# Notebook: nanobody mutants against an iron-sulfur cluster assembly accessory protein

Target, a bacterial iron-sulfur cluster assembly accessory protein: MNITLTDDAATRLRTLLENEGEDACIRIRETKIGAACKARIVLVLSIDEREDEDVEEEAGALPFVINSDLVDQYGEAFSVSLDGMKVPVVVAEG

Starting nanobody, numbered sequentially along the chain shown: QVQLQESGGGLVQAGGSLRLSCAASGNTSRIFAVGWYRQAPGKERELVASITSYGITNYADSVKGRFTISRDNAKNTVYLQMNSLKPEDTAVYYCAATLDFTSPLLLGNEELYDYWGQGTQVTVSS

Computed backbone of the complex, before any changes:
């Protein structure tokens, strides 16, 4: 897995993890947005803990985790940045 | 790992006010956003207001200027102050939380919220 992480996103995520225990990680996961036949799947970030089937990668001294099934589905390359509202966001590159 | 409990509902006359509370417990530091939803009889559940951990708020058009969402981090509680209540505001009100970092513009999507309270009834009589 390969994480491309912007400096501003790294700073923001590091600050968010300062309020957490050392077990906390940045999780990439799927969530569904929209209803029924208009629903779409997007990738999001959250603070979570490691799980047995995770792939782990360090970027910017931050621990990132993703379920191995998602690496199989989306590839190994991800970009992490801030959006216009300073919200951490993730996009699959592969 | 997060539990939510609503309180503050009840019966009030039109023009009155109520303050709803959503108390959170568990891993509350990981909550990114809290939303208040409501569901009137025979209608779909709709977002009323949301607030992010950054303090960004959004409101449904039908409640703008009358309702205010706020949070008290020391108490792990989010409030919905409801003023100038109308009979159309009668519904069960639910609080919901997501841990996912998401644009505030997308917080109206119910699927984002993994944690829900059981609801509190608000009845506005004419």
């Amino acid at each position: 897995m390969n994480i491309t992480l912007t400096d501003d996103a790294a700073t923001r995520l590091r600050t968010l993890l300062e309020n957490e225990g050392e077990d906390a990680c940045i999780r990439i996961r799927e969530t569904k947005i929209g209803a029924a036949c208009k629903a779409r799947i997007v990738l999001v970030l959250s603070i979570d803990e490691r799980e047995d089937e995770d792939v782990e990668e360090e970027a910017g001294a931050l621990p990132f985790v993703i379920n191995s099934d998602l690496v199989d589905q989306y590839g190994e390359a991800f970009s992490v940045s801030l959006d216009g509202m300073k919200v951490p966001v993730v996009v699959a590159e592969g | 790992q997060v539990q939510l409990q609503e309180s503050g509902g009840g019966l009030v006359q039109a023009g009155g006010s109520l303050r709803l509370s959503c108390a959170a417990s568990g891993n509350t530091s990981r909550i990114f956003a809290v939303g208040w939803y409501r569901q009137a009889p025979g209608k779909e559940r709709e977002l009323v207001a949301s607030i992010t951990s950054y303090g960004i708020t959004n409101y449904a058009d039908s409640v703008k200027g009358r309702f205010t969402i706020s949070r008290d981090n020391a108490k792990n509680t989010v409030y919905l102050q409801m003023n100038s209540l109308k009979p159309e505001d009668t519904a069960v009100y639910y609080c919901a939380a997501t841990l996912d970092f998401t644009s505030p513009l997308l917080l109206g999507n119910e699927e984002l919220y993994d944690y829900w309270g059981q609801g509190t009834q608000v009845t506005v009589s004419s």

Every structure and every effect on binding below was computed with a structure prediction model; none was measured.

## 1. Positions 101 and 106

Two CDR3 substitutions were made, phenylalanine 101 to arginine and leucine 106 to isoleucine. Predicted target affinity versus the incumbent, here the starting nanobody, was much lower, so neither was kept. The incumbent's Phe101 had lain against the target's Leu13, Leu16, Leu45, Ser46, Ile47 and Pro88, with a backbone pairing to Leu45; Leu106 had only grazed Ile33. The mutant had no reliable pose, so its own contacts could not be read. A charged side chain probably suits that largely greasy patch poorly.

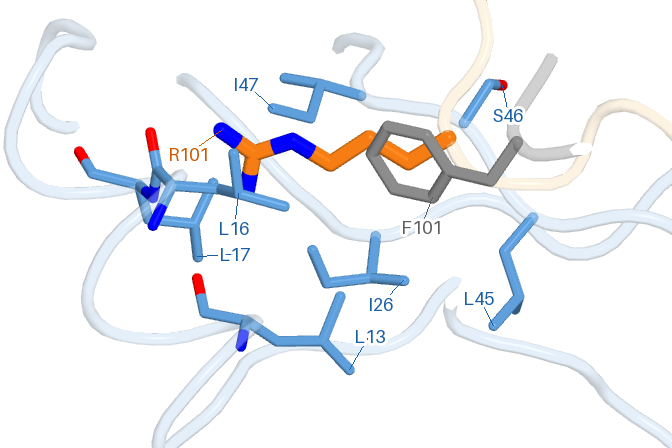
Phenylalanine 101 to arginine, laid onto the earlier design's pose, with the old side chain gray, the new one orange and target residues including Leu13, Leu16, Leu45 and Ile47 blue. Dashes in these pictures mark polar contacts in a single prediction; the description keeps to bonds found in a majority of the models.

## 2. Positions 101 and 111

Phenylalanine 101 to arginine was tried again, now with glutamate 111 to glutamine, also in CDR3. The pair was a probable impairment on this target, and a large one; the incumbent stood. Glu111 had rested on the target's Lys32, while Phe101 held the greasy patch described above. Again no trustworthy pose emerged. Arg101 was common to both failures, which fits a poor match between charge and that patch, though neither mutant tested it alone.

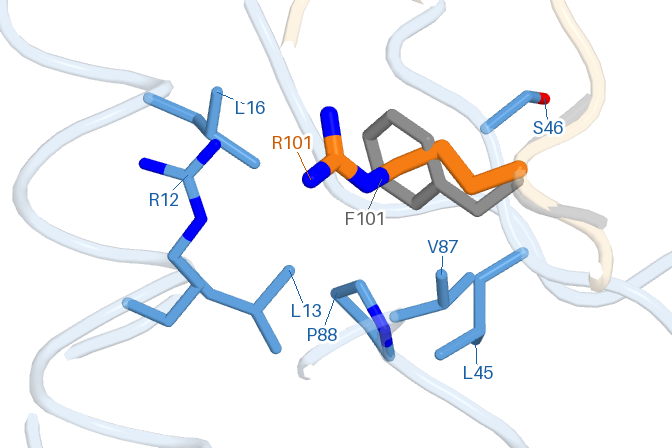
Phenylalanine 101 to arginine, laid onto the earlier design's pose, near the target's Leu13, Leu16, Leu45, Val87 and Pro88.

## 3. Positions 29 and 112

This mutant carried serine 29 to arginine in CDR1 and leucine 112 to asparagine in CDR3. Computed scoring against the target placed it far below the incumbent, which was retained. Ser29 had hydrogen-bonded to the target's Glu20; Arg29 found no lasting partner. Leu112 had covered Ile33, whereas Asn112 only brushed Lys32 and Ile33. Nearby, Asn109 lost Ile33 and the backbone of Gly34, and Glu111 lost Lys32. Polar asparagine was probably a weaker match for Ile33 than leucine.

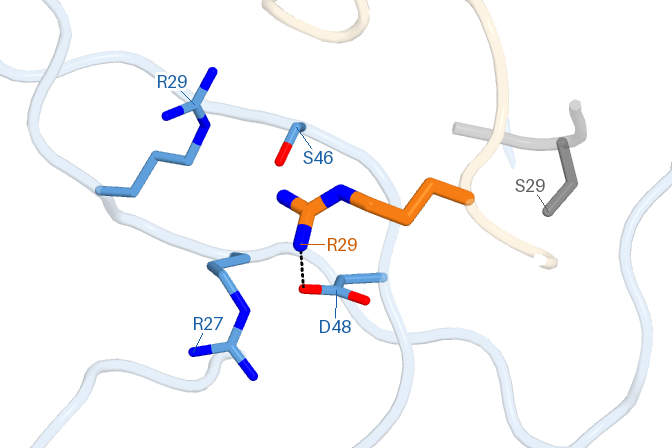
Serine 29 to arginine, with the old binder laid onto the new pose, near the target's Arg27, Arg29, Ser46 and Asp48.

## 4. Positions 100 and 105

Two CDR3 substitutions were evaluated, aspartate 100 to leucine and leucine 105 to proline. This binder was predicted to bind more strongly than the incumbent, and both changes were carried forward. Asp100 had formed a salt bridge with the target's Arg29 and touched Val44. Leu100 gave up that charge pairing but lay against Arg29, Thr31 and Val44. Position 105 touched Met85 only lightly before and after. Elsewhere, Ser103 gained a hydrogen bond to Asp83, while Tyr54 lost Val87 and Asp114 lost its salt bridge with Arg29. Greasy contact at position 100 may have outweighed the lost charges.

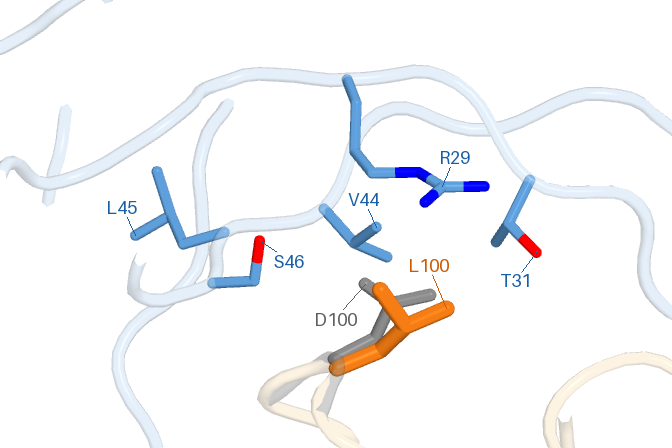
Aspartate 100 to leucine, near the target's Arg29, Thr31, Val44, Leu45 and Ser46.

## 5. Positions 100 and 101

Leucine 100 to arginine was combined with phenylalanine 101 to isoleucine. The binder bearing both was predicted to engage the target less tightly than the incumbent did, so Leu100 and Phe101 stayed. Arg100 kept contact with the target's Arg29, Thr31 and Val44 and added a hydrogen bond to Thr31, but sat close to the like charge of Arg29. Ile101 kept Leu16, Leu45, Ser46, Pro88 and the backbone pairing, but lost Leu13 and Ile47. Phe32 also let go of Val87. Charge repulsion and a smaller side chain at 101 are both plausible causes, not separable here.

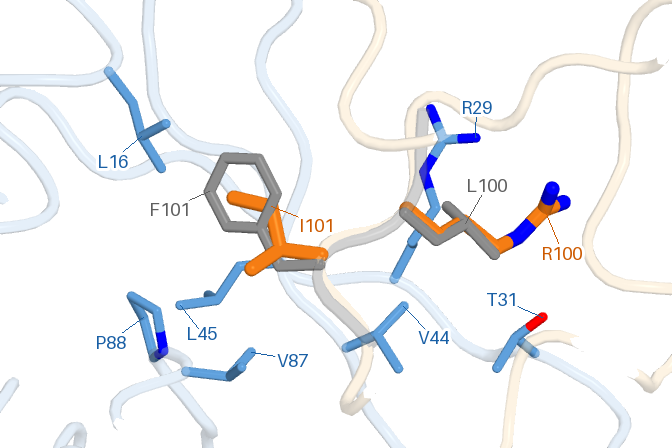
Phenylalanine 101 to isoleucine and leucine 100 to arginine, near the target's Leu16, Arg29, Thr31, Val44 and Leu45.

## 6. Positions 54 and 99

Here tyrosine 54 to leucine, in CDR2, was joined by leucine 99 to isoleucine, in CDR3. With both made, recognition of the target was expected to improve, and this mutant became the incumbent. Tyr54 had touched the target's Arg12 and Leu16 and hydrogen-bonded to the backbone of Lys86. Leu54 lost that bond, kept both residues and added Val87. Ile99 settled on Ser46, where Leu99 had only skimmed Leu45 and Ser46. Arg30 also reached Asp48, and Ile56 reached Met85. These added contacts may have compensated for the lost hydrogen bond, but which substitution helped is unknown.

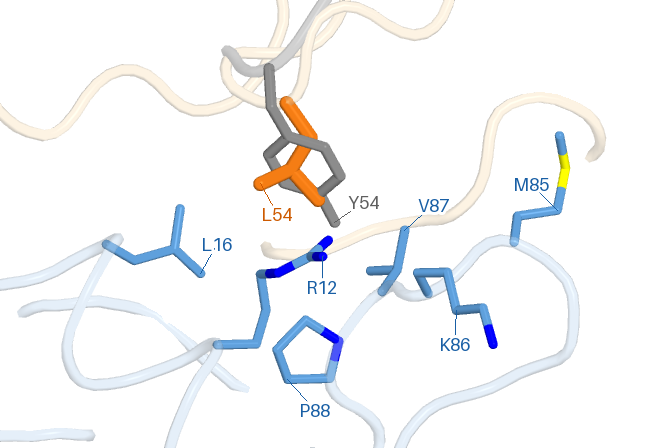
Tyrosine 54 to leucine, near the target's Arg12, Leu16, Met85, Lys86 and Val87.

## 7. Positions 32 and 103

Phenylalanine 32 to tyrosine, in CDR1, came with serine 103 to arginine, in CDR3. Predicted affinity versus the incumbent was much lower, and neither was adopted. Phe32 had touched the target's Leu16 and Val87; Tyr32 kept only Leu16. Ser103 had hydrogen-bonded to Asp83; Arg103 replaced that with a salt bridge and also met Met85 and Val87. Ile56 lost Met85. The added contacts at 103 run against the result, and the listed losses do not fully account for its size.

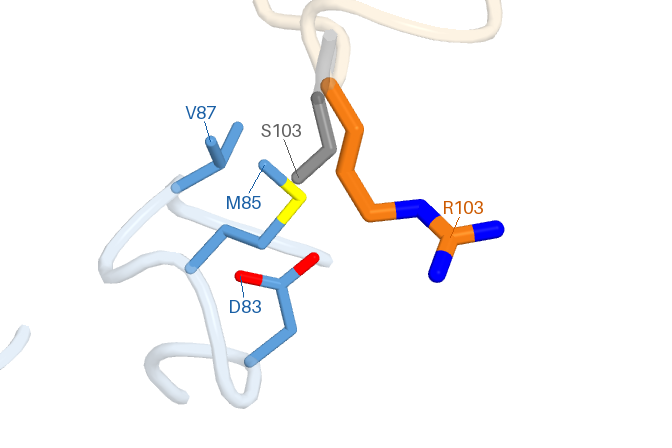
Serine 103 to arginine, near the target's Asp83, Met85 and Val87.

## 8. Positions 30 and 111

The substitutions were arginine 30 to tryptophan, in CDR1, and glutamate 111 to lysine, in CDR3. Together they were a probable impairment, again large, and the incumbent remained. Arg30 had touched the target's Glu20, Ile47, Asp48 and Glu49, with salt bridges to both glutamates. Trp30 kept Ile47, Asp48 and Glu49 and hydrogen-bonded to Glu20, but carried no charge to pair with the acids. Glu111 had lightly met Lys32, Gly34 and Ala35; Lys111 held nothing steadily. The missing positive charge at 30 probably contributed.

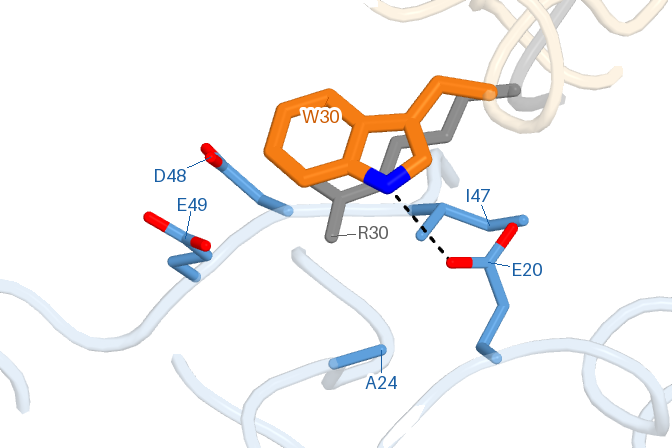
Arginine 30 to tryptophan, near the target's Glu20, Ala24, Ile47, Asp48 and Glu49.

## 9. Positions 54 and 113

Leucine 54 was returned to tyrosine, alongside tyrosine 113 to asparagine in CDR3. Computed scoring against the target placed this mutant above the incumbent, and both substitutions were carried forward. Tyr54 exchanged the target's Val87 for Lys86, kept Arg12 and Leu16, and regained the hydrogen bond to the backbone of Lys86. Position 113 had no steady target contact before or after. Glu111 gained a hydrogen bond to the backbone of Gly34, while Arg30 lost Asp48, Ile99 lost Ser46 and Leu100 lost Arg29. The polar end of tyrosine may have helped, but the pair was not separated.

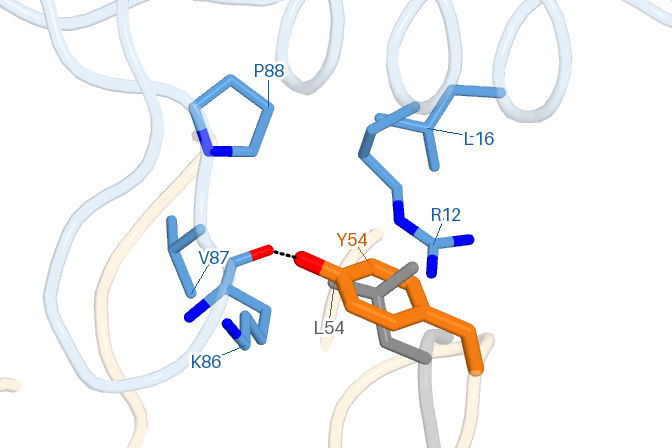
Leucine 54 to tyrosine, near the target's Arg12, Leu16, Lys86, Val87 and Pro88.

## 10. Positions 30 and 100

Arginine 30 to glutamate was evaluated with leucine 100 to tyrosine. This binder was predicted to bind much more weakly than the incumbent, which was kept. Arg30 had touched the target's Glu20 and Ile47 and formed salt bridges with Glu20 and Glu49; Glu30 merely grazed Ile47. Tyr100 kept Val44 but exchanged Thr31 for Arg29. The whole pose shifted, and Tyr54 lost its contact with the side of Lys86. An acid facing acids at position 30 was probably unfavorable.

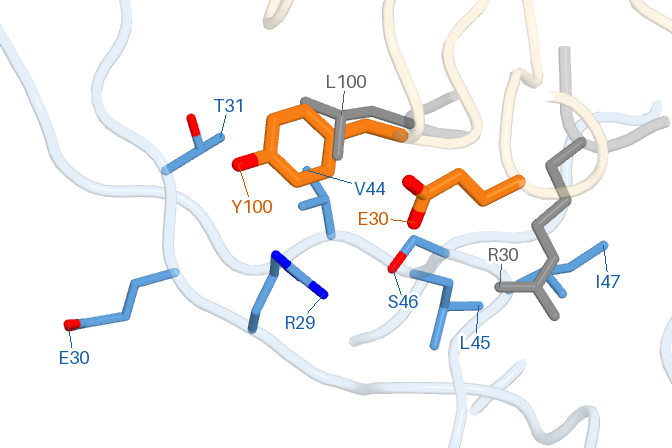
Leucine 100 to tyrosine and arginine 30 to glutamate, near the target's Arg29, Thr31, Val44, Leu45 and Ile47.

## 11. Positions 54 and 101

Tyrosine 54 to lysine was paired with phenylalanine 101 to glutamate. The binder bearing them was predicted to engage the target far less tightly than the incumbent did, so both aromatics stayed. Tyr54 had served Arg12, Leu16 and Lys86 of the target, and Phe101 its usual greasy patch. No dependable pose was found for either replacement. Glu101 would put a charge against mostly nonpolar residues, and Lys54 would bring a positive charge near Arg12 and Lys86; charge mismatch is a likely reason.

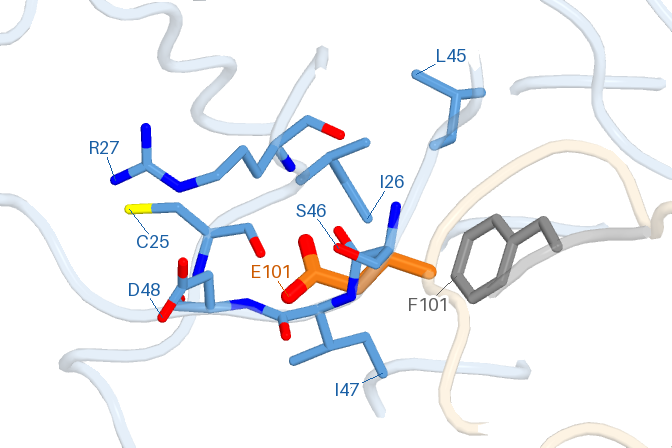
Phenylalanine 101 to glutamate, laid onto the earlier design's pose, near the target's Ile26, Leu45, Ser46, Ile47 and Asp48.

## 12. Positions 101 and 112

The CDR3 pair was phenylalanine 101 to proline and leucine 112 to isoleucine. With both made, recognition of the target was expected to deteriorate sharply, and the incumbent stood. Phe101 had spanned the target's Leu13, Leu16, Leu45, Ser46, Ile47 and Pro88, while Leu112 had covered Thr31 and Ile33. The model settled on no pose worth reading. Proline is uncharged but smaller than phenylalanine and not aromatic, so it probably fills that patch less well.

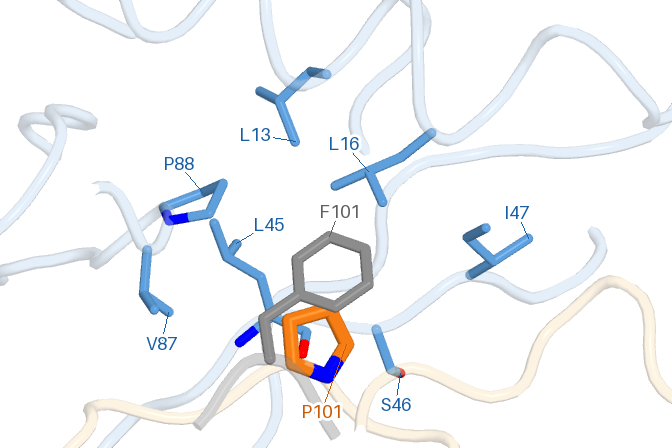
Phenylalanine 101 to proline, laid onto the earlier design's pose, near the target's Leu13, Leu16, Leu45, Ile47 and Pro88.

## 13. Positions 30 and 53

Arginine 30 to glycine was made with serine 53 to histidine, in CDR2. Predicted affinity versus the incumbent was lower, and neither was kept. Gly30 retained only a hydrogen bond from its backbone to the target's Glu20, losing Ile47 and both salt bridges. Position 53 changed a faint touch on Leu16 for one on Asn19. Leu100 gained Arg29 and Phe101 gained Ile26, but Tyr54 lost its contact with the side of Lys86. The lost charge at 30 is the likeliest reason.

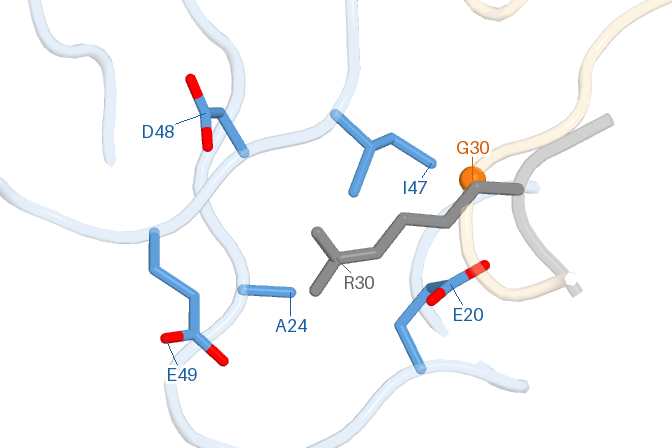
Arginine 30 to glycine, near the target's Glu20, Ala24, Ile47, Asp48 and Glu49.

## 14. Positions 104 and 109

Two more CDR3 substitutions followed, proline 104 to glycine and asparagine 109 to proline. They were a probable impairment on this target, and a large one; the incumbent was unchanged. Pro104 had rested on the target's Met85, and Asn109 had touched Ile33 while hydrogen-bonding to the backbone of Gly34. Neither replacement kept a steady contact, and neighboring Pro105 lost Met85 too. Glycine offers no side chain for Met85, and proline lacks asparagine's polar group, so both losses make chemical sense.

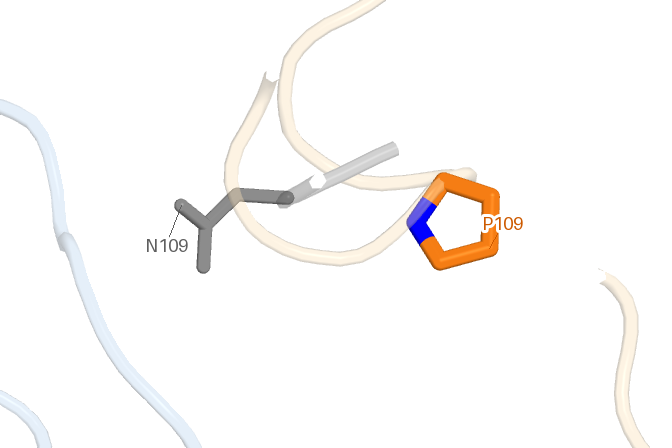
Asparagine 109 to proline, with the old binder laid onto the new pose and no target residue close enough to be drawn.

## 15. Positions 32 and 99

This mutant combined phenylalanine 32 to valine with isoleucine 99 to threonine. Computed scoring against the target placed it far below the incumbent, which was retained. Phe32 had touched the target's Leu16 and Val87; Val32 held neither. Position 99 went from a light touch on Leu45 and Ser46 to one on Ser46 alone. Tyr54 moved onto Val87 but lost Lys86, including the backbone hydrogen bond. Valine is probably too small to replace the phenylalanine ring.

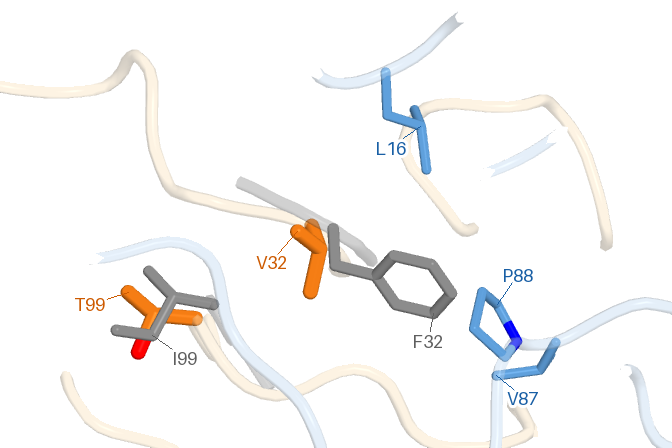
Phenylalanine 32 to valine and isoleucine 99 to threonine, near the target's Leu16, Val87 and Pro88.

## 16. Positions 30 and 103

Arginine 30 to glycine was evaluated again, this time with serine 103 to proline. This binder was predicted to bind more weakly than the incumbent, so Arg30 and Ser103 stayed. Gly30 once more kept only its backbone hydrogen bond to the target's Glu20. Pro103 lost the hydrogen bond to Asp83 and just skimmed Asp83, Met85 and Val87. Leu106 gained Ile33. Losing the salt bridges at 30 and the polar group at 103 probably both counted.

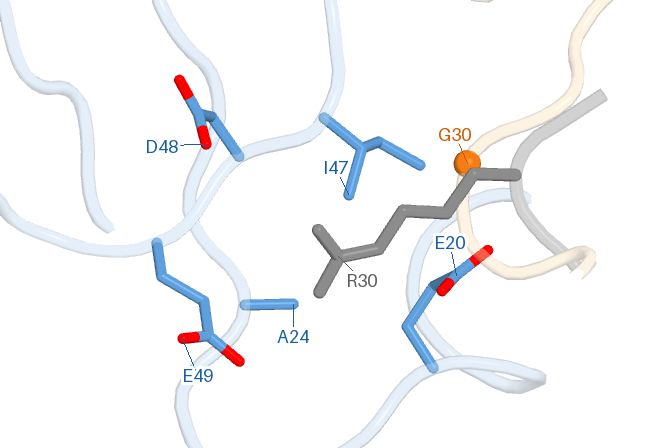
Arginine 30 to glycine, near the target's Glu20, Ala24, Ile47, Asp48 and Glu49.

## 17. Positions 54 and 102

Tyrosine 54 to tryptophan was joined by threonine 102 to methionine, in CDR3. The binder bearing both was predicted to engage the target less tightly than the incumbent did, and neither was adopted. Trp54 kept the target's Arg12 and Leu16 and gained Val87, but lost Lys86 and the hydrogen bond to its backbone. Met102 took up Val44, where Thr102 had only brushed Val87. The lost hydrogen bond may have mattered more than the added greasy contact.

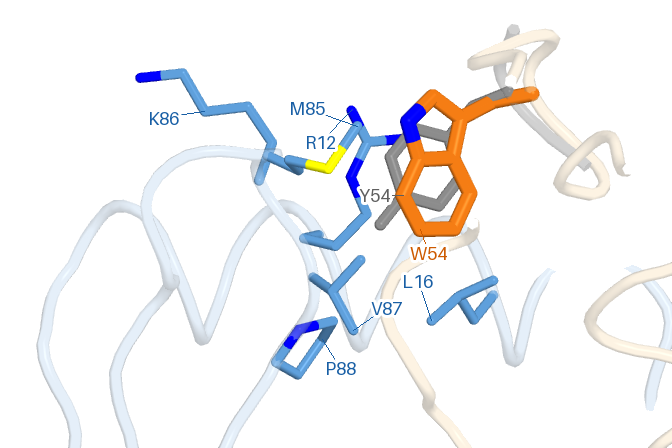
Tyrosine 54 to tryptophan, near the target's Arg12, Leu16, Met85, Lys86 and Val87.

## The best design

The mutant from entry 9 finished as the overall best, predicted to bind far better than the starting nanobody. It differs from the start by Ile99, Leu100, Pro105 and Asn113, with Tyr54 as in the original.

QVQLQESGGGLVQAGGSLRLSCAASGNTSRIFAVGWYRQAPGKERELVASITSYGITNYADSVKGRFTISRDNAKNTVYLQMNSLKPEDTAVYYCAATILFTSPPLLGNEELNDYWGQGTQVTVSS

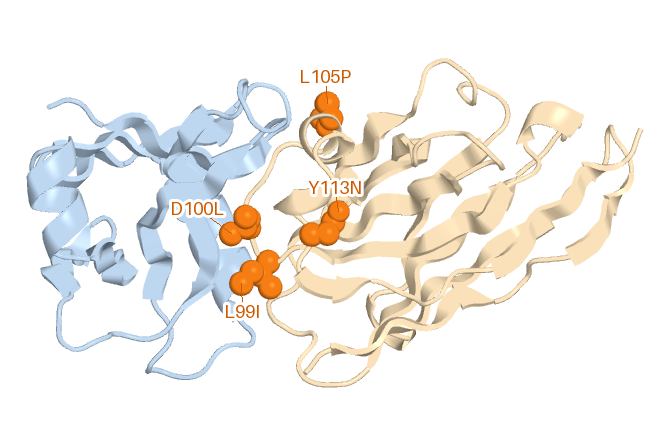
The whole final complex, with the target pale blue, the binder pale orange and the side chains that differ from the start as orange spheres.

## What this target wants from a binder

The predictions favor a large aromatic at position 101, set against the target's Leu13, Leu16, Leu45, Ile47 and Pro88. Arginine, glutamate and proline there all came with large losses, and isoleucine with a plain one, though always beside a second substitution. Phenylalanine at 32 is also favored, facing Leu16 and Val87.

Position 30 wants a positive charge for Glu20 and Glu49: tryptophan, glutamate and glycine all accompanied losses. Position 100 favors leucine against Thr31 and Val44; arginine, near Arg29, and tyrosine fared worse in their pairs. At 54, tyrosine is the best supported choice, through Arg12, Leu16 and the backbone of Lys86. Leucine was tolerated in one improved pair, so the preference is not absolute.

Small polar Ser103 suits Asp83; even arginine's salt bridge there did not rescue its mutant. Pro104 against Met85, Asn109 at Ile33 and Gly34, and Leu112 at Thr31 and Ile33 are best left alone, though their individual weights remain untested. Above all, the predictions advise against charges on the greasy patch and against acids facing Glu20 and Glu49.